The binder covers a mostly helical surface of its target, an O-methyltransferase, or perhaps one domain of it. The patch mixes greasy leucines and alanines with small serines and glycines, and charged side chains ring it. Loops and the edge of a strand lie close by. Enzymes of this family move methyl groups onto hydroxyl groups of their substrates. The binder is a 73-residue helical miniprotein that lays its last helix and two of its loops on this patch. Every structure here is computed, and every effect is read from a prediction model's score of the interface; nothing has been measured.

Target sequence: MLKTEQLSLARQMDLVFKELQEELSGLSSGTVFVQIRNNVIGKFGIRHNPLSGRSGTFTDKGEGLTAGQLSSFRLMALESLKFKRRWTHGEISYEFAVRQDIVMVDAVMESNYNMANLMIRYPRNTQAETDHYCG

Starting binder sequence: DEEDEDDISLRELRAQYGGVLRPEFLERLEAALRESGSSSISRATFLRVAREVFEDMDDDEAELYLEIFKEMQ

Backbone model:
């Protein structure tokens, strides 16, 4: 009896890649990012690499990820979740590039914490601990 | 020898995944293929191997891996 609002983070990540797969099939590099709050992905997308311009034109890389490379990317994204299972707030960025027909992925994780939440969990005795903090 | 829609074809497994996925998972899938004498692996065998190799994988994560491999067929 599963709660409908509690898709696993892995399932949510796969939905992200399914949504982006057509666009990724036209890209050979870039960054897929997901912003996570309380183990729910909210905003996600692609951070495109800069276009290189010279002599009045921009270079188009041309080739995008193949279906096999996309599947490899999806599997690597799922594997990355094993390194941090519980997220209060943060972002995962998957920097990808195709090199010699292999998609290379670097997962960059940013965990964010809020000092206000810390003070709620560790409330201070207003008399004793305030004295220790110069007060 | 005919592949069921639920079966996983692994004819190009090492070529596509041999540097991406855990070598142990690929080795176990290849061993299962050799023991069966088939070019495909049943759904049940795939899920069992995935849960044995990946220490913290629950049933739903194993299903997701299966779905991704099936899409490669």
């Amino acid at each position: 009896m599963l709660k409908t609002e509690q898709l696993s983070l892995a399932r949510q990540m796969d939905l992200v890649f399914k949504e982006l797969q057509e666009e990724l099939s036209g890209l050979s590099s870039g960054t897929v990012f997901v912003q996570i709050r309380n183990n729910v992905i909210g905003k996600f997308g692609i951070r495109h690499n800069p276009l290189s311009g010279r002599s009045g034109t921009f270079t188009d890389k041309g080739e995008g990820l193949t279906a096999g490379q996309l599947s490899s990317f999806r599997l690597m994204a799922l594997e990355s979740l094993k390194f941090k299972r519980r997220w209060t707030h943060g972002e995962i960025s998957y920097e990808f590039a195709v090199r010699q027909d292999i998609v290379m992925v670097d997962a960059v994780m940013e965990s964010n914490y809020n000092m206000a939440n810390l003070m709620i969990r560790y409330p201070r005795n207003t008399q004793a601990e305030t004295d220790h903090y110069c007060g | 020898d005919e592949e069921d829609e639920d079966d996983i074809s692994l004819r190009e497994l090492r070529a596509q995944y041999g540097g991406v996925l855990r070598p142990e998972f690929l080795e176990r899938l290849e061993a299962a293929l050799r023991e069966s004498g088939s070019s495909s692996i049943s759904r049940a065998t795939f899920l069992r191997v995935a849960r044995e190799v990946f220490e913290d994988m629950d049933d739903d994560e194993a299903e997701l891996y299966l779905e991704i491999f099936k899409e490669m067929q």

In this starting design, the binder's last helix does most of the work. Leu64, Tyr65 and Ile68 sit against target residues Ala10, Leu75 and Leu78, while the acidic residues Asp60, Glu61, Glu67 and Glu71 pair with target arginines 11, 85 and 74. The loop residues Val20 and Leu21 add contacts to Ser72 and Leu75. This design is the first template, and each mutant is compared with the template of the moment.

The D60F substitution is predicted to reduce affinity for the target, and by a large margin. Asp60, at the start of the last helix, forms a salt bridge with the target's Arg11. Phenylalanine cannot, and the model offers no reliable placement for the mutant. Losing the charge pair is the likely reason. The template stays.

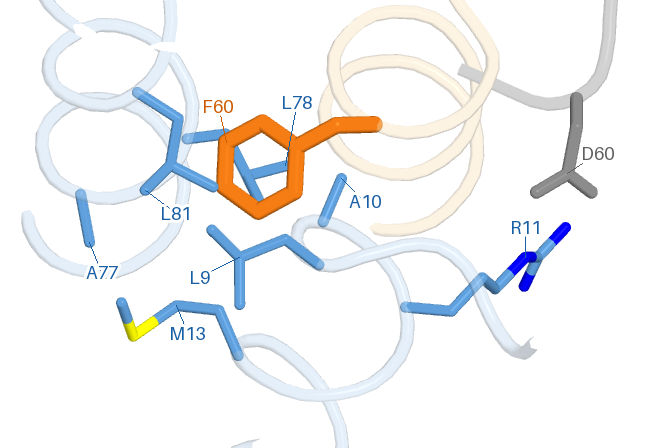
Close-up of D60F, the mutant laid onto the earlier design's pose, with the old side chain in gray, the new one in orange and target residues including Ala10, Arg11 and Leu78 in blue. Dashes in these pictures mark polar contacts in a single prediction; a bond that most other predictions lack is treated as absent in the text.

F54R/I68V is likely, relative to the template, detrimental to binding the target, according to the model. Phe54 is a loop residue resting on the target's Glu79; Ile68, in the last helix, nestles among Ser71, Arg74 and Leu75. Valine is smaller than isoleucine and may fill that site less well, but the mutant's pose is unreliable and the two mutations cannot be separated. The template is kept.

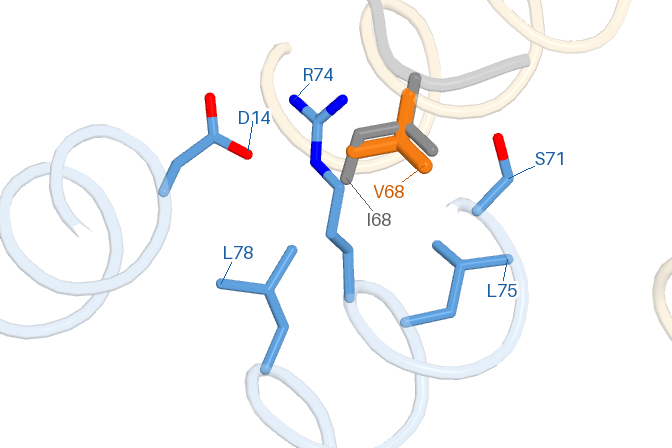
Close-up of I68V, with Asp14, Ser71, Arg74, Leu75 and Leu78 of the target.

With R22E, the mutant is predicted to underperform the template. Arg22 is a loop residue that only grazes the target's Glu79. Glutamate reverses its charge and would put two acids near each other, a plausible source of repulsion, though the mutant's pose is too uncertain to show it. The template is unchanged.

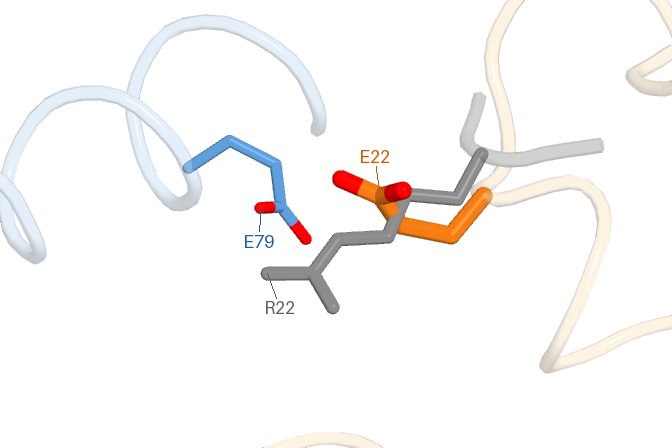
Close-up of R22E, with Glu79 of the target.

The F69W/E71L double substitution is predicted to reduce affinity for the target severely. Phe69 lies against the target's Leu75, and Glu71 holds a salt bridge with Arg74. Leucine gives up that charge pair, while tryptophan brings a larger ring. Either change could do the harm, and with no dependable pose the contacts cannot divide the blame. The template stays.

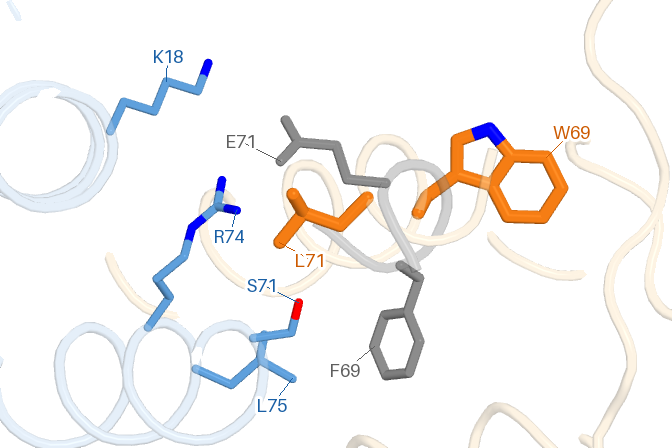
Close-up of F69W and E71L, the mutant laid onto the earlier design's pose, with Lys18, Ser71, Arg74 and Leu75 of the target.

Y65R is likely, relative to the template, neutral for binding the target, the model suggests. Tyr65, in the last helix, covers Leu75 and Leu78 and hydrogen-bonds to Glu79. Arginine keeps the Leu75 contact and turns the hydrogen bond into a salt bridge with Glu79, but it loses Leu78 and comes near the positively charged Lys82. Gains and losses may roughly cancel. The mutation is not carried forward.

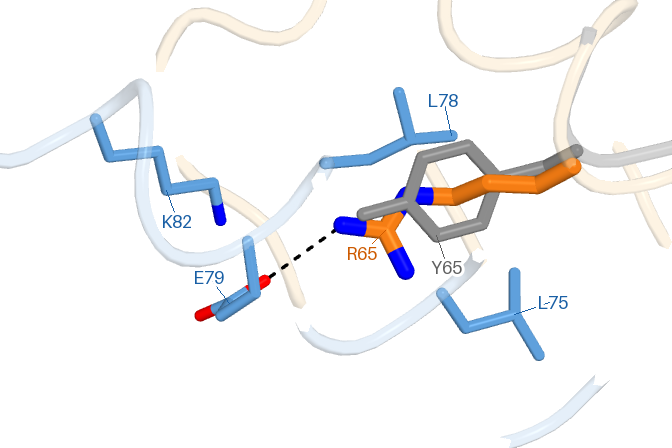
Close-up of Y65R, with Leu75, Leu78, Glu79 and Lys82 of the target.

With Y65K at the same position, the mutant is predicted to underperform the template. Lysine has the same positive charge as arginine, so charge alone does not account for the difference. It also has no aromatic ring to replace tyrosine's, but the model settles on no trustworthy pose, and the contacts leave the result unexplained. Tyr65 remains in the template.

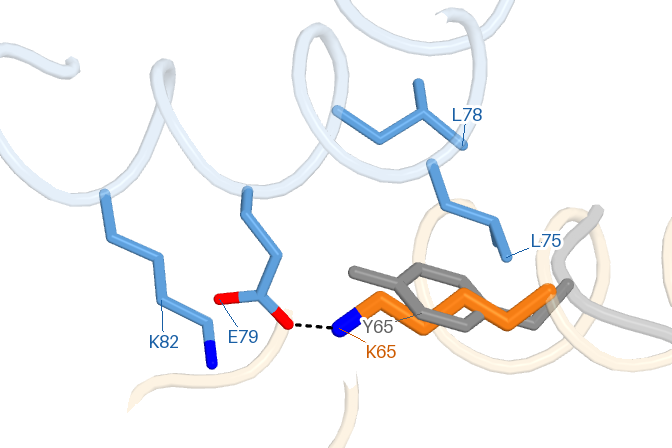
Close-up of Y65K, with Leu75, Leu78, Glu79 and Lys82 of the target.

The E55D substitution is predicted to be neutral with respect to affinity for the target. Glu55 sits in a loop and makes no lasting contact with the target, and neither does aspartate, which has the same charge and is slightly shorter. The neighboring Phe54 lets go of Glu79 in this mutant, with no clear cost. The template is kept.

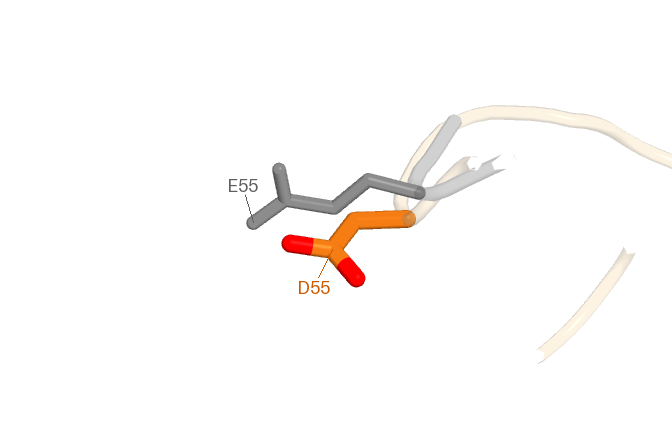
Close-up of E55D, with no target residue near enough to be drawn.

F69I is likely, relative to the template, beneficial for binding the target, by the model's estimate. Phe69 leans on the target's Leu75, whereas isoleucine only brushes it. Around it, however, Tyr17 gains contact with Ser71, and Ile68 now reaches Asp14 and Leu78; Phe54 loses Glu79. The smaller side chain may leave its neighbors room to settle closer. This mutant becomes the template.

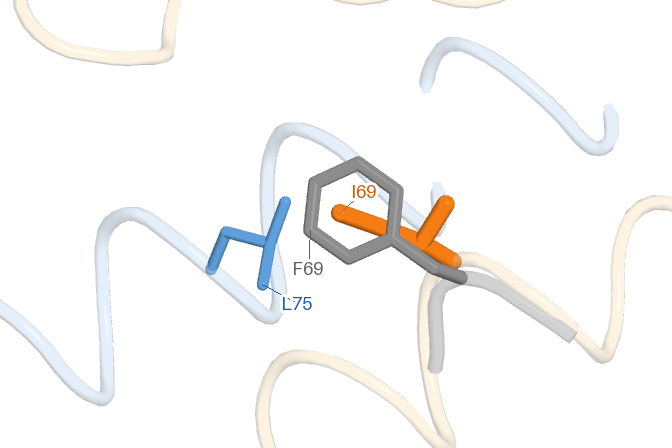
Close-up of F69I, with Leu75 of the target.

With F54A/E71Y, the mutant is predicted to underperform the template by a wide margin. Phe54 has no lasting contact in this template, but Glu71 still pairs with the target's Arg74. Tyrosine has no negative charge with which to keep that pair, a likely part of the damage, although the mutations came together and the pose is unreliable. The template stays.

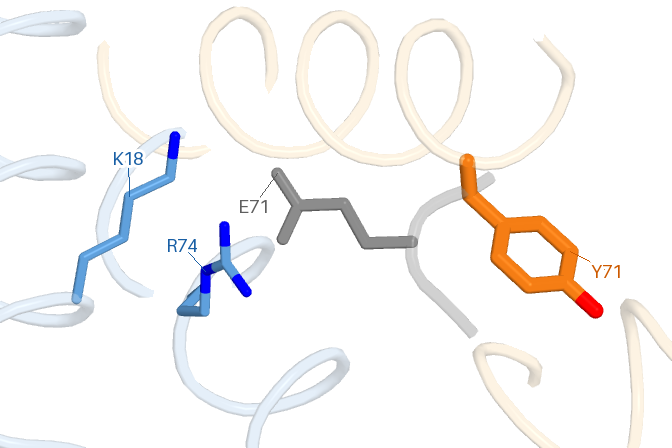
Close-up of E71Y, the mutant laid onto the earlier design's pose, with Lys18 and Arg74 of the target.

The E67R substitution is predicted to reduce affinity for the target. Glu67, in the last helix, forms a salt bridge with the target's Arg11. Arginine would set like charges against each other there, which probably explains the drop, even though the mutant's pose is not clear. Glu67 stays in the template.

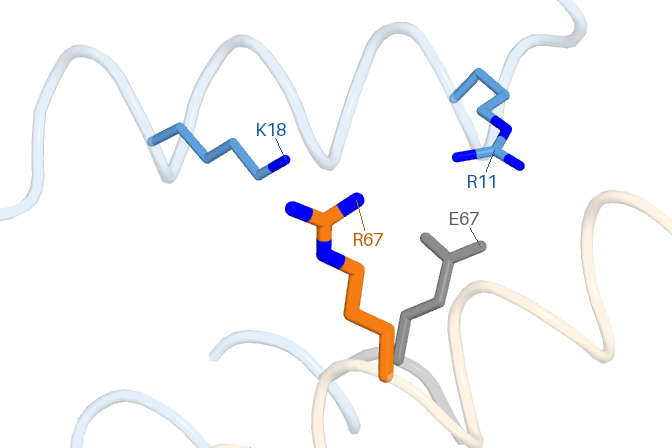
Close-up of E67R, with Arg11 and Lys18 of the target.

V20Q/M72L is likely, relative to the template, beneficial for binding the target, in the model's view. Val20, a loop residue, touches the target's Met76. Glutamine instead reaches Ser72 and Ile102, and its side chain hydrogen-bonds to the backbone of Val103. Leu72 keeps the contacts of Met72 with Ala67, Gly68 and Ser71. Tyr17 gains a hydrogen bond to Ser71, while Asp56 loses a salt bridge with Arg85. The new polar contact is a reasonable explanation, but the mutations were not tested apart. Both enter the template.

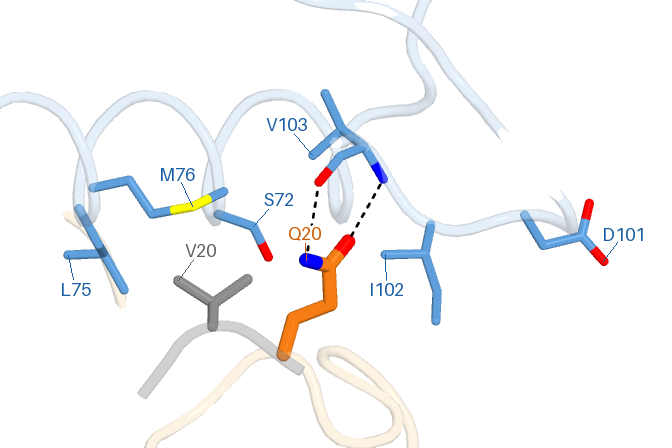
Close-up of V20Q, with Ser72, Leu75, Met76, Asp101, Ile102 and Val103 of the target.

With G19L, the mutant is predicted to outperform the template. Gly19 is a loop residue with no lasting contact, and leucine's side chain gives it one, against the target's Ser71. The backbone of Gln20 also gains a hydrogen bond to Ser72. Tyr17 loses its contacts with Ser71 and Ser72, so the loop appears to trade one set of contacts for another. The added nonpolar surface may tip the balance. G19L joins the template.

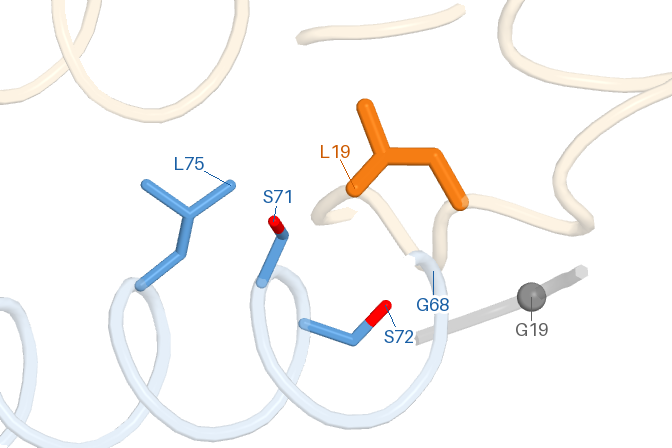
Close-up of G19L, the old binder laid onto the new pose, with Gly68, Ser71, Ser72 and Leu75 of the target.

The E67V substitution is predicted to reduce affinity for the target drastically. Valine has no charge to offer the target's Arg11, so the salt bridge disappears and nothing lasting replaces it. Ile68 next door also loses Asp14. Loss of the negative charge is the simplest reading, and it fits the arginine mutant at this position too. The template is unchanged.

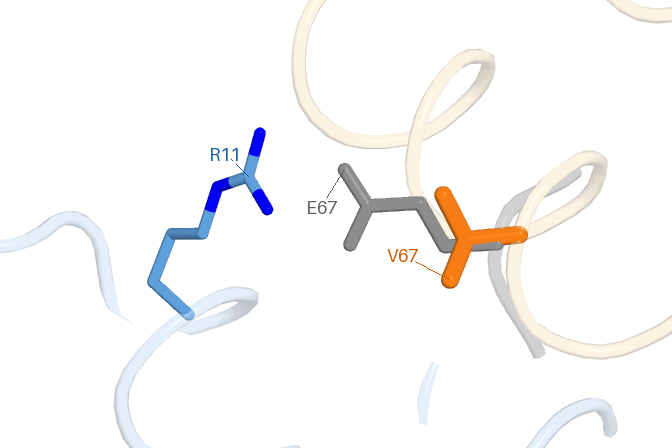
Close-up of E67V, with Arg11 of the target.

Y17P/E63Q is likely, relative to the template, beneficial for binding the target, the model predicts. Tyr17, in a loop, has only a faint contact with Gly68; proline lightly meets Thr66, Gly68 and Gln69. In the last helix, residue 63 skims Arg11 both before and after. The backbone of Gly18 gains a hydrogen bond to Ser72, yet Leu19, Ile69 and Leu72 each lose a contact. Proline's rigidity may steady the loop, but the contacts do not settle the matter. Both mutations move into the template.

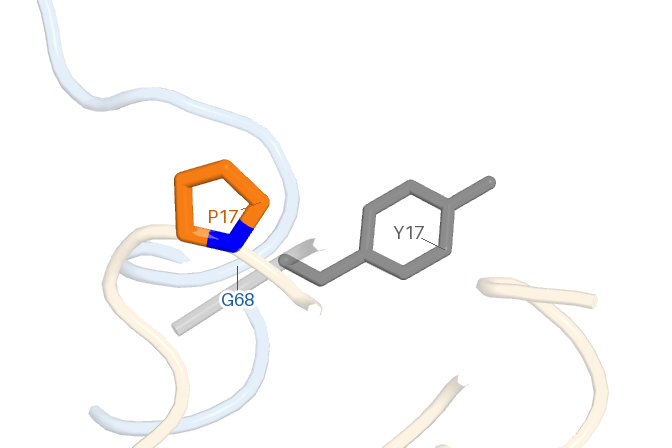
Close-up of Y17P, with Gly68 of the target.

With G18N/L19T, the mutant is predicted to underperform the template by far. The backbone hydrogen bond from Gly18 to the target's Ser72 goes, and Asn18 rests on Gln69 instead. Threonine, smaller and more polar than leucine, keeps only light contact with Gly68 and Ser72. Asp60 gains a hydrogen bond to Ser8, which evidently does not compensate. Which mutation costs more is unknown. The template stays.

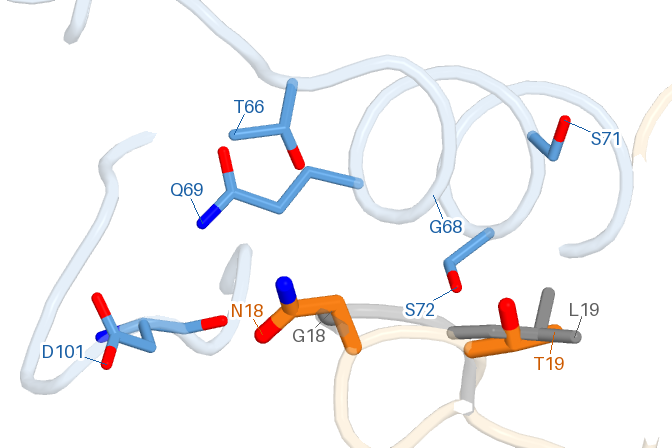
Close-up of G18N and L19T, with Thr66, Gly68, Gln69, Ser71, Ser72 and Asp101 of the target.

The Q63E/L66F double substitution is predicted to be neutral with respect to affinity for the target. Residue 63 grazes Arg11 as glutamine or glutamate, and residue 66 makes no lasting contact as leucine or phenylalanine. With so little changed at the interface, a flat result is unsurprising. The template is kept.

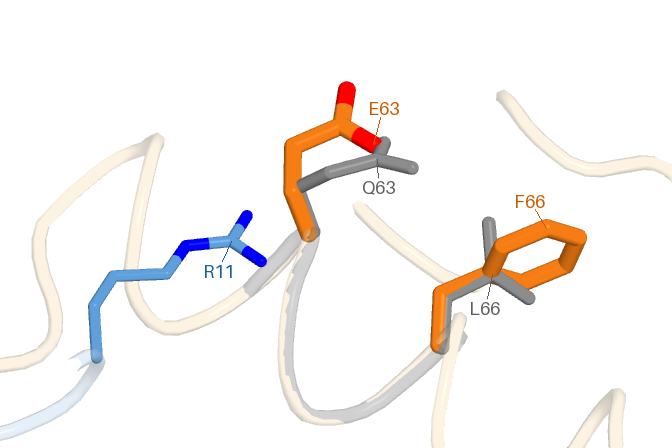
Close-up of Q63E and L66F, with Arg11 of the target.

L47V/F54Y is likely, relative to the template, neutral for binding the target, as modelled. Residue 47, in the third helix, makes no lasting contact with either side chain. Tyr54 stays aromatic and lightly meets Glu79, as Phe54 does, adding a slight touch on Lys82. The template does not change.

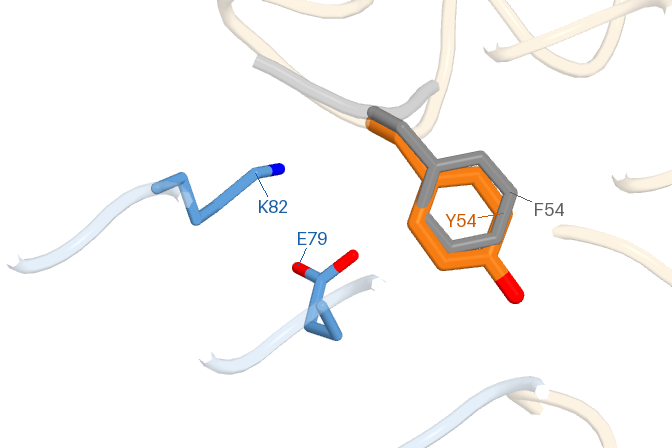
Close-up of F54Y, with Glu79 and Lys82 of the target.

With E71L alone, the mutant is predicted to underperform the template by a large margin. The salt bridge between Glu71 and the target's Arg74 is gone, and leucine makes only slight contact with that arginine. Here the mutation stands by itself, so the loss belongs to it, most likely because a nonpolar side chain cannot answer the arginine's charge. Glu71 stays.

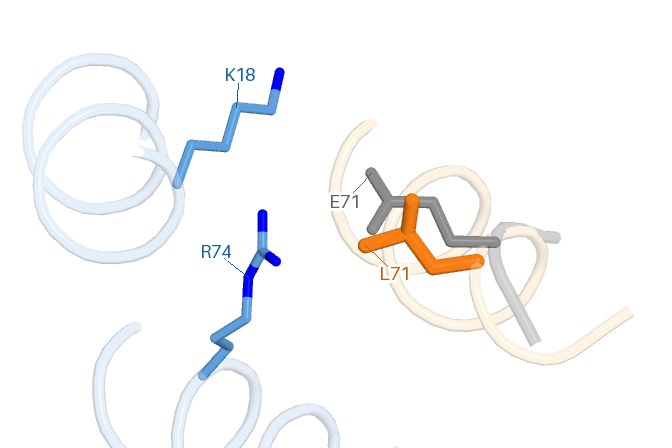
Close-up of E71L, with Lys18 and Arg74 of the target.

The best design is therefore the template that carries Y17P, G19L, V20Q, E63Q, F69I and M72L, and it is predicted to bind far better than the starting design.

Best binder sequence: DEEDEDDISLRELRAQPGLQLRPEFLERLEAALRESGSSSISRATFLRVAREVFEDMDDDEAQLYLEIIKELQ

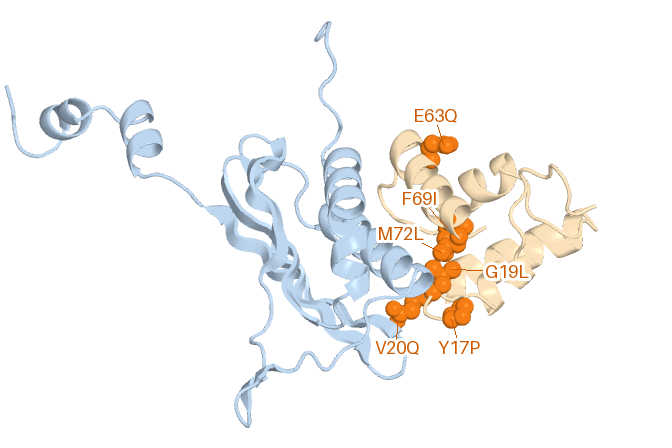
The whole complex, with the target in pale blue, the binder in pale orange and the side chains that differ from the starting design as orange spheres.

What this target wants, as far as the predictions go, is first of all negative charge on the binder's last helix. Positions 60, 67 and 71 face the target's Arg11 and Arg74, and the predictions favor an acid at each. D60F, E67R, E67V and E71L all score worse on their own, so nonpolar or positive replacements are best avoided there. Glu61 pairs with Arg85 in the same way but was never varied.

Between those acids, the helix needs nonpolar side chains. Leu64 and Ile68 cover the surface around Ala10, Leu75 and Leu78; Leu64 was not tested, and the case against valine at 68 is clouded by its partner mutation. At 69, isoleucine is favored over phenylalanine. Position 65 accepts tyrosine or arginine, but not lysine.

The loop from 17 to 20 asks for a close fit against Ser71 and Ser72. Leucine at 19 is favored over glycine. Glutamine at 20, proline at 17 and leucine at 72 all arrived in improved pairs, so their separate merits remain open, as does the share of harm from asparagine at 18 and threonine at 19. At 22, a negative charge near Glu79 is disfavored. Positions 47, 55, 63 and 66 lie at the margins, and the changes tried there alone or together do little, which makes them poor places to look for predicted gains in affinity.